A lone tryptophan sits on a strand of our target site, among isoleucines and valines that offer a binder a largely greasy surface. The target is 3'(2'),5'-bisphosphate nucleotidase 1 from Strongyloidea, and the binder is a two-helix minibinder of 65 residues.

Target sequence: MSKSICLDCFCFHVVVWVDPLDGTSEVALAVKNKDFALLEQITVLIGIARRGRPIAGVIHQPFHKNTGRTIWAIQGCGVHGIVPARAQQQRVVVTTRSHLNQSVIDALNALKEKGLVDAVEKFGGAGYKVIKVLEGSAAYVFASSGCKKWDTCAVEAVLNAAGGQLTDISGRYLCYDPTVQRNNTGGVLASASWVNHQDYIRSIPKSLKDQLPEIVAGLTTS

Starting binder: RTLKENYKKHMKPLIKIFEFLFRRERRRGDEDEDEDEREFDEAVREVFRLLERTWRYLEEILKGQ

Folding the sequences together gives this model.
């Protein structure tokens, strides 16, 4: 069984975060229901960080259009493998298909009340949802814990290169040092270059932000 | 076409990223270049080993379909 890893490349002063298979629920569901279109939602995520911040990333979709697609970026060198979409008329927000708990629903409702969401689409995989943001969705919003550093490092690097932004739902940048808590317990908010990230952050209720602290005491680093 | 061949084809950017970082770090660290190159090679190999295991898992799961 594949296992996500964190590689501390000391001599290069970088940390490599690998999720070799993002979207395992979609694999299981595709097999169970014989719905193999779900495999489009699977990604391979390889993120590279320095001083706790992402500087490069690879997002690979093995089942994209039968030939696969690899999207990648190096800080300062633009985005490759995809042309990020321009501003859209409709603000589509993407979120999880399988973990729609009350906090996720409440966050989405608060955003709708502020006029920041015209439609919600549900997909599996953190990688795939950030690809949707690159393809024209306004934001990926996940007001819950459960997303890991190896799910976000690569996609943050790529999104940054496209002019977008990723933080937790309180607007804190994620830290990718090799010793950090692996869980993104503050949730995840990724926004396209053509929307204002802070508008999304400010519109999430404080009570939800308080339930999603940056660090939870006692979580392991492995 | 196998998933293994697709992974190899699509992971070439990983090598470019590591080469870019290796060149950049050489300018800051002037110490043991052989140690740096060995760490680079090992990191790349570890990532590819992991991807190969993942690919075999996917082939097994999907082969019965």
């Amino acid at each position: 069984m594949s296992k996500s890893i964190c590689l501390d490349c000391f001599c290069f002063h970088v940390v490599v975060w690998v999720d070799p298979l993002d979207g395992t629920s979609e694999v299981a569901l595709a097999v169970k229901n014989k719905d193999f279109a779900l495999l489009e939602q699977i990604t391979v995520l390889i993120g590279i960080a320095r001083r706790g911040r992402p500087i490069a990333g690879v997002i690979h979709q093995p089942f994209h259009k039968n030939t696969g697609r690899t999207i990648w970026a190096i800080q300062g060198c633009g985005v490759h493998g995809i042309v990020p979409a321009r501003a859209q008329q409709q603000r589509v927000v993407v979120t999880t298909r399988s973990h729609l708990n009350q906090s996720v629903i409440d966050a989405l409702n608060a955003l709708k009340e502020k006029g920041l969401v015209d439609a919600v689409e549900k997909f599996g995989g953190a990688g795939y949802k950030v690809i949707k943001v690159l393809e024209g969705s306004a934001a990926y919003v996940f007001a819950s814990s459960g997303c890991k550093k190896w799910d976000t490092c690569a996609v943050e690097a790529v999104l940054n290169a496209a002019g977008g932004q990723l933080t937790d739902i309180s607007g804190r940048y994620l830290c990718y040092d090799p010793t950090v808590q692996r869980n993104n317990t503050g949730g995840v908010l990724a926004s396209a270059s053509w929307v204002n990230h802070q508008d999304y952050i400010r519109s999430i209720p404080k009570s939800l932000k308080d339930q999603l602290p940056e660090i939870v005491a006692g979580l392991t680093t492995s | 076409r196998t998933l293994k061949e697709n992974y190899k084809k699509h992971m070439k950017p990983l090598i470019k990223i590591f080469e870019f970082l290796f060149r950049r770090e050489r300018r800051r660290g002037d110490e043991d270049e052989d140690e740096d190159e060995r760490e680079f090679d090992e990191a790349v190999r570890e990532v590819f080993r992991l991807l190969e295991r993942t690919w075999r898992y996917l082939e097994e799961i999907l082969k019965g379909q």

Every structure and binding outcome here is computed; nothing is measured.

At the start, the binder's first helix runs past target H60, T70, that tryptophan (W72) and I74 toward R50. Its second helix runs from target C11 past P20 to F63 and F36. Each variant carries substitutions in the template, the best binder so far.

Problem. Does E46Q+I61R represent an improvement in predicted binding?

Solution. No, it is about level, so the template stays. Binder position 46 still rests on target L7, and position 61 on target V27. Both contacts survive a change of charge, perhaps because the side chains' carbon stems suffice.

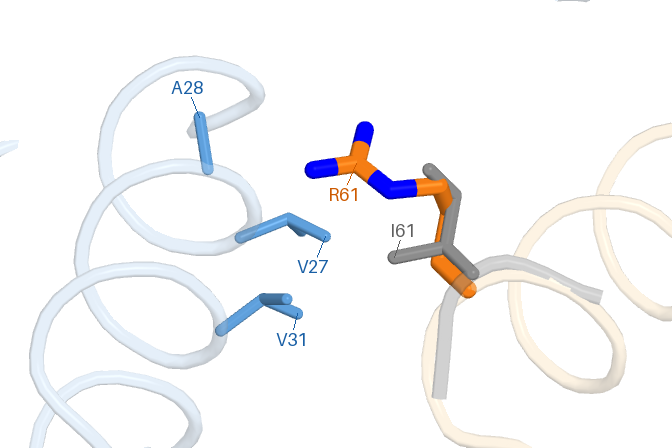
I61R near target V27, A28 and V31, with the old side chain gray, the new one orange and the target's residues blue. Dashes in these pictures mark polar contacts in a single prediction; a bond that most other predictions lack is treated as absent in the text.

Problem. How does L3Y+I17Y+D36Y+E39Y stack up against the template?

Solution. Behind it in predicted binding, with no reliable placement. In the template, L3 touches target F63, I17 meets target W72 and I74, D36 grazes target C11 and F12, and E39 hydrogen-bonds to the target backbone at F10 and C11. The bulky tyrosines may crowd these spots, but none can be blamed individually.

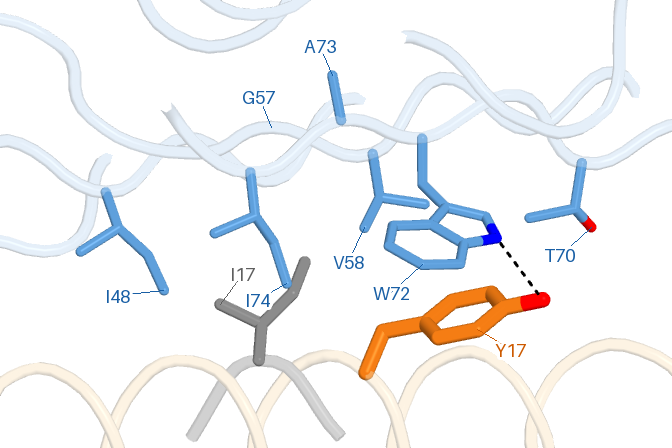
I17Y among target I48, V58, W72 and I74.

Problem. Is N6K predicted to be a gain-of-affinity substitution?

Solution. No, computed affinity is essentially unchanged, and we keep the template. N6 only brushes target P62 and T67, and lysine finds no lasting partner. A few neighboring contacts fade, including binder L3 on target F63, at little apparent cost.

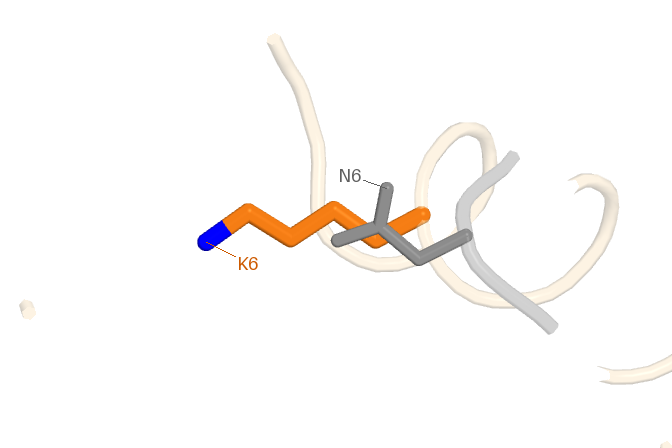
N6K, with the old binder laid onto the new pose and no target residue close enough to draw.

Problem. Is the T54M variant expected to hold onto the target as well as before?

Solution. No, far less well, and its position becomes uncertain. T54 hydrogen-bonds to target S2 through both side chain and backbone while resting on target P20 and L21. Methionine is longer and has no hydroxyl, so losing a polar anchor is a plausible cause.

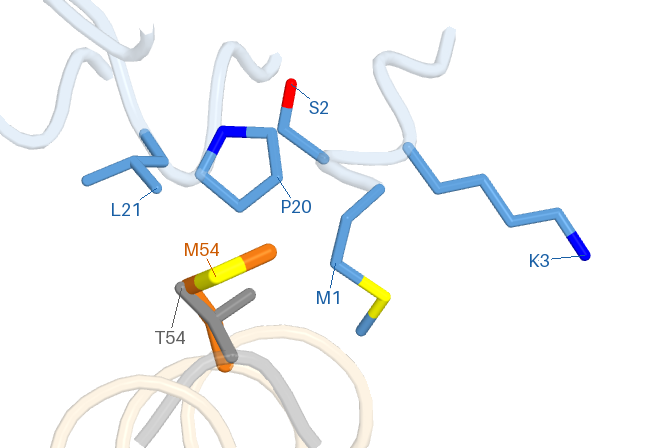
T54M beside target S2, P20 and L21.

Problem. True or false: L14E+E39G would outperform the template in predicted binding.

Solution. False, it falls far short, with no dependable pose. Binder L14 lies on target I46, a greasy setting where a carboxylate would be costly to bury. Glycine at 39 removes the side chain that bonds to the target backbone and also tends to loosen helices. Either could be responsible.

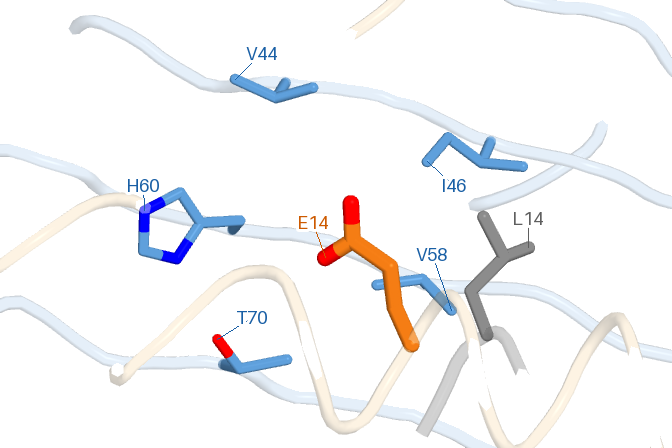
L14E near target V44, I46 and V58, with the variant laid onto the earlier design's pose.

Problem. Is Y7F+L58F expected to increase affinity?

Solution. Yes, an increase is expected, and this becomes the template. L58 touches target L21 and V27, whereas F58 reaches into a hydrophobic pocket of target L21, I42, V44, P62 and F63. Meanwhile F7 gives up the tyrosine's contacts with target V44, H60 and P62. Filling the pocket is the likelier source of the gain, though the substitutions are not tested separately.

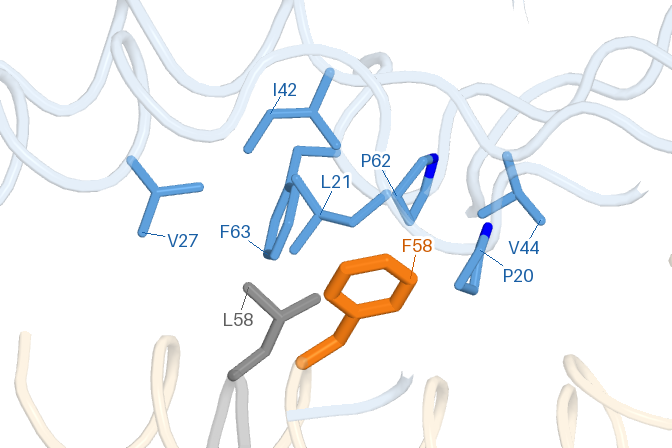
L58F among target L21, I42, V44, P62 and F63.

Problem. Does F20N+R28Y+D30Q+I61V improve predicted binding?

Solution. No, it is a large regression, and the binder cannot be placed with confidence. Asparagine replaces the ring that covers target I74, and valine shortens a side chain that only skims target V27 and L39. D30 has no regular partner. Removing R28 from beside the like charges of target R50 and R51 ought to help, but any benefit is swamped.

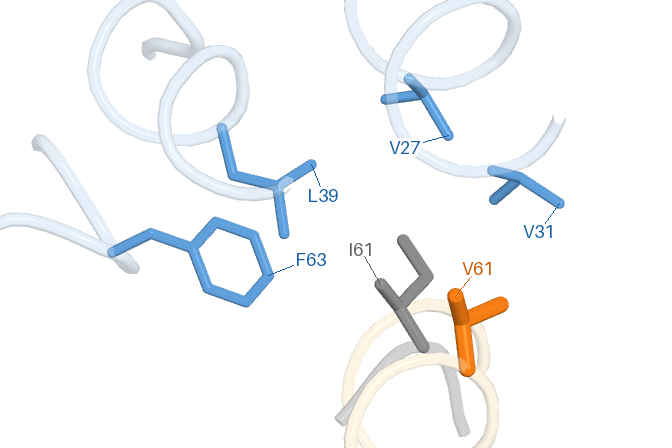
I61V near target V27, L39 and F63, with the variant laid onto the earlier design's pose.

Problem. Where does P13F+A43Y+L50S+F58V stand against the template?

Solution. Behind it in predicted binding, and the binder shifts. Of the pocket that F58 fills, V58 retains only target L21. S50 trades leucine's contacts with target S2, I5, V18 and P20 for a hydrogen bond to the backbone of target K3. F13 keeps target T70 but loses W72, while Y43 settles on target C9 and F12. The new contacts probably cannot repay the lost hydrophobic burial.

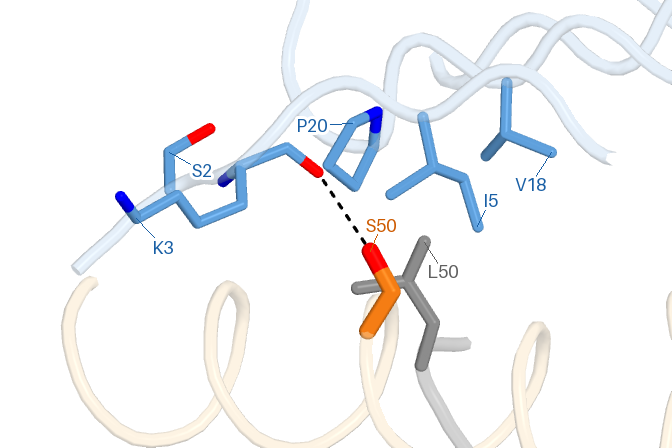
L50S beside target K3, I5, V18 and P20.

Problem. Is W55F a gain-of-affinity substitution in the prediction?

Solution. Yes, computed affinity improves, and F55 is carried forward. The tryptophan leans on target H60, while the phenylalanine shows no consistent contact in this comparison. The contacts do not explain the gain; a smaller ring may simply fit more easily.

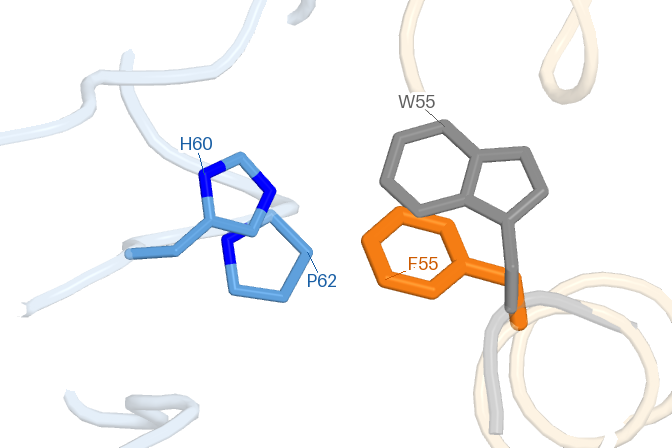
W55F near target H60 and P62.

Problem. Is H10F predicted to hold on as well as the template?

Solution. No, it holds less well and is set aside. Binder H10 hydrogen-bonds to target T70 and the backbone of T67, and touches target H60, G68 and R69. Phenylalanine loses those bonds and lies against target I46, V58, H60 and T70. In this template, the added greasy contact apparently does not cover the loss.

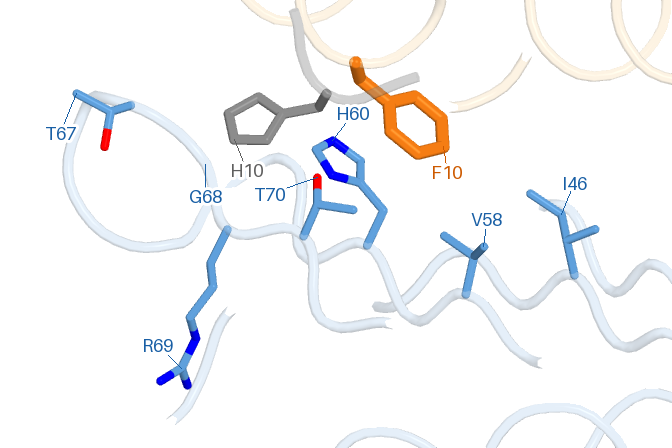
H10F among target I46, V58, H60, T67 and T70.

Problem. True or false: H10S+M11Q+E39V+L62W is expected to outperform the template.

Solution. False, predicted binding is far weaker. S10 keeps only target H60, and Q11 loses methionine's contact with that residue. V39 still touches target C9 and C11 but cannot make the glutamate's hydrogen bonds. W62 moves from target F63 to F36 and L39. Stripping polar anchors from both helices may account for the drop.

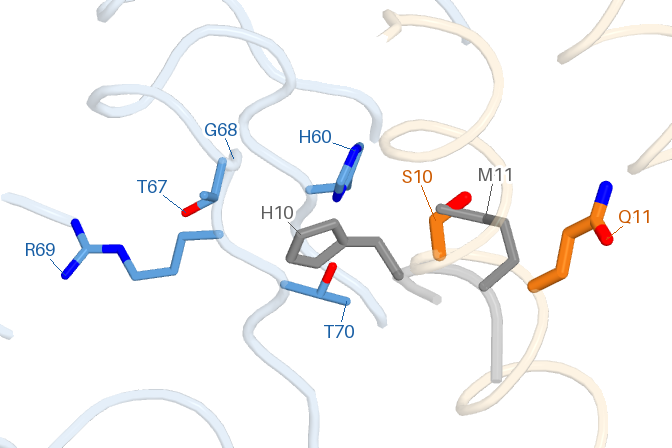
H10S and M11Q near target H60, T67 and T70.

Problem. Is T54Q+G64L expected to raise affinity?

Solution. Yes, and it becomes the template. Q54 stays on target P20 and hydrogen-bonds to the backbone of target S2. Glutamine is about as long as methionine, which suggests that T54M suffers from lost polarity more than from size. L64 reaches target V31 and F36, where glycine offers nothing, and binder I61 settles onto target L39 and F63. The two substitutions share the credit.

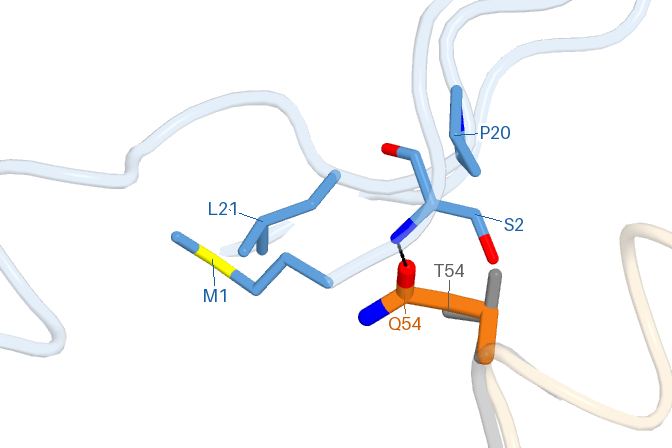
T54Q beside target M1, S2 and P20.

Problem. Does P13F+F55E+L64P+Q65E represent an improvement in predicted binding?

Solution. No, a large regression, with no trustworthy pose. In the template, P13 fits against target T70 and W72, F55 now touches target H60, L64 covers target V31 and F36, and Q65 grazes F36. Added bulk at 13, charge at 55 and a helix-breaking proline at 64 are all suspects.

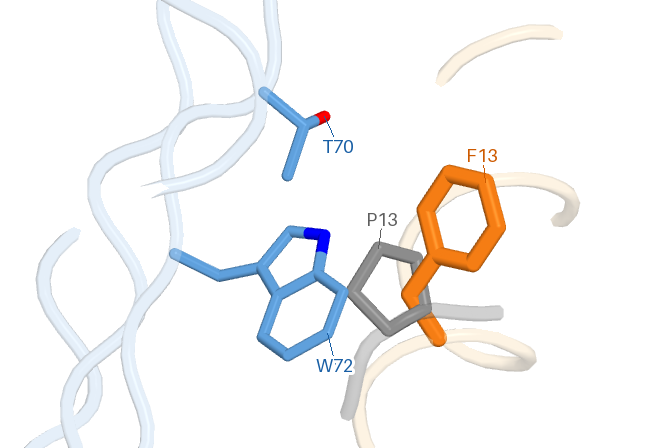
P13F beside target T70 and W72.

Problem. How does P13H+F20I+D36F+I61M compare with the template?

Solution. Far behind in predicted binding. H13 loses target W72, as F13 does earlier, hinting that compact proline suits this spot. I20 keeps target I74, F36 keeps target F12 but loses C11, and M61 leaves target L39 and F63 for V27. Binder H10 also loses its backbone bond to target T70, so the damage may be spread out.

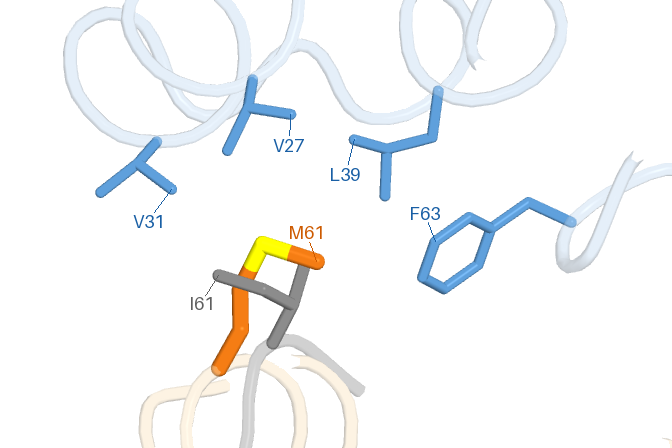
I61M near target V27, L39 and F63.

Problem. Is E46S+Q54F predicted to gain affinity?

Solution. No, computed affinity drops sharply and the pose is unresolved. Serine may be too short to reach target L7 as E46 does. Phenylalanine, like methionine, cannot make a side-chain hydrogen bond to target S2. That fits a need for polarity at binder position 54, though E46S clouds the reading.

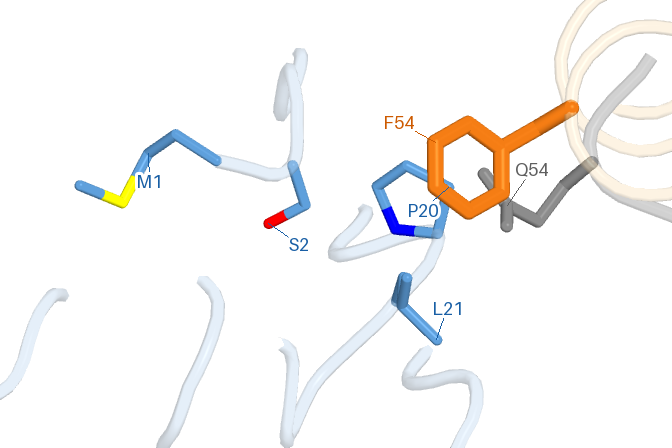
Q54F beside target S2, P20 and L21.

Problem. Does I17V still hold on as well in the prediction?

Solution. Yes, about as well, so the template stands. Valine loses target I48 and A56 but keeps W72 and I74, and binder K16 comes to rest on target W72. The retained contacts seem to be enough.

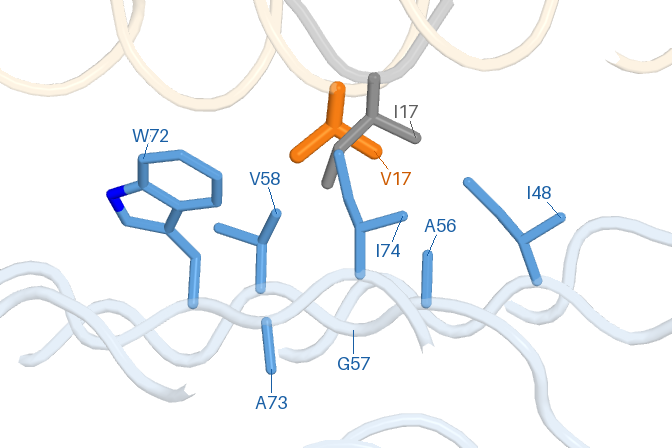
I17V among target I48, A56, W72 and I74.

Problem. True or false: L3M+H10F+E25A+R28E would outperform the template in predicted binding.

Solution. True, and it becomes the template. M3 reaches target F63, which L3 no longer holds. E28 forms a salt bridge with target R50, where R28 has no steady partner, and A25 keeps the contact with target F12. F10 again exchanges hydrogen bonds for target I46 and V58, while binder N6 gains a bond to the backbone of target P62. Since H10F alone is a setback in an earlier template, its companions may compensate for it or change its fit.

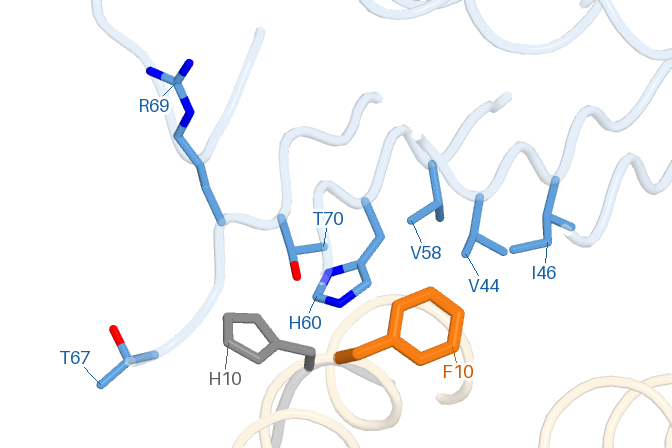
H10F among target I46, V58, H60 and T70.

This variant is the best overall, with a confidently modelled interface and far better predicted binding than the start. It carries L3M+Y7F+H10F+E25A+R28E+T54Q+W55F+L58F+G64L.

Final binder: RTMKENFKKFMKPLIKIFEFLFRRARREGDEDEDEDEREFDEAVREVFRLLERQFRYFEEILKLQ

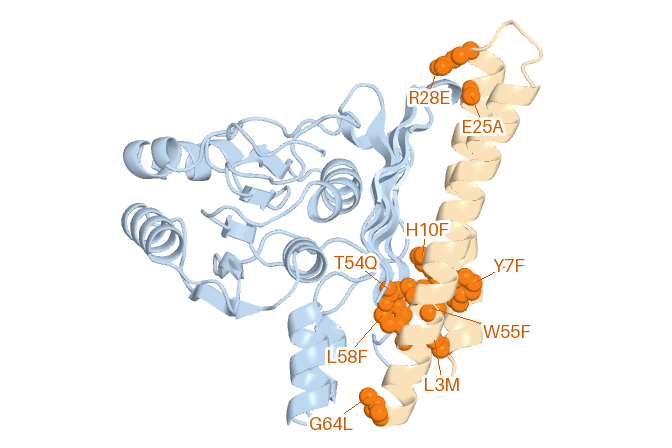
The whole final complex, with the target pale blue, the binder pale orange and the side chains that differ from the start as orange spheres.

So what does this target want? The predictions favor hydrophobic coverage from both binder helices. On the second, that means phenylalanine at 58 in the pocket around target I42, V44 and F63, leucine at 50 over target I5 and V18, and leucine at 64 on target V31 and F36. Phenylalanine is preferred to tryptophan at 55. On the first, it means compact proline at 13 against target W72, leucine at 14 on target I46, and isoleucine or valine at 17.

They also favor a few polar anchors: threonine or glutamine at binder 54 for target S2, glutamate at 39 for the backbone of target C11, and glutamate at 28 opposite target R50. Position 10 depends on context, with phenylalanine replacing histidine successfully only alongside other substitutions.

The clearest thing to avoid is a nonpolar side chain at binder 54. Bulk at 13, charge at 14 or 55, small residues at 50 and 58, and loss of E39 also accompany weaker predicted binding, though always in combination with other changes.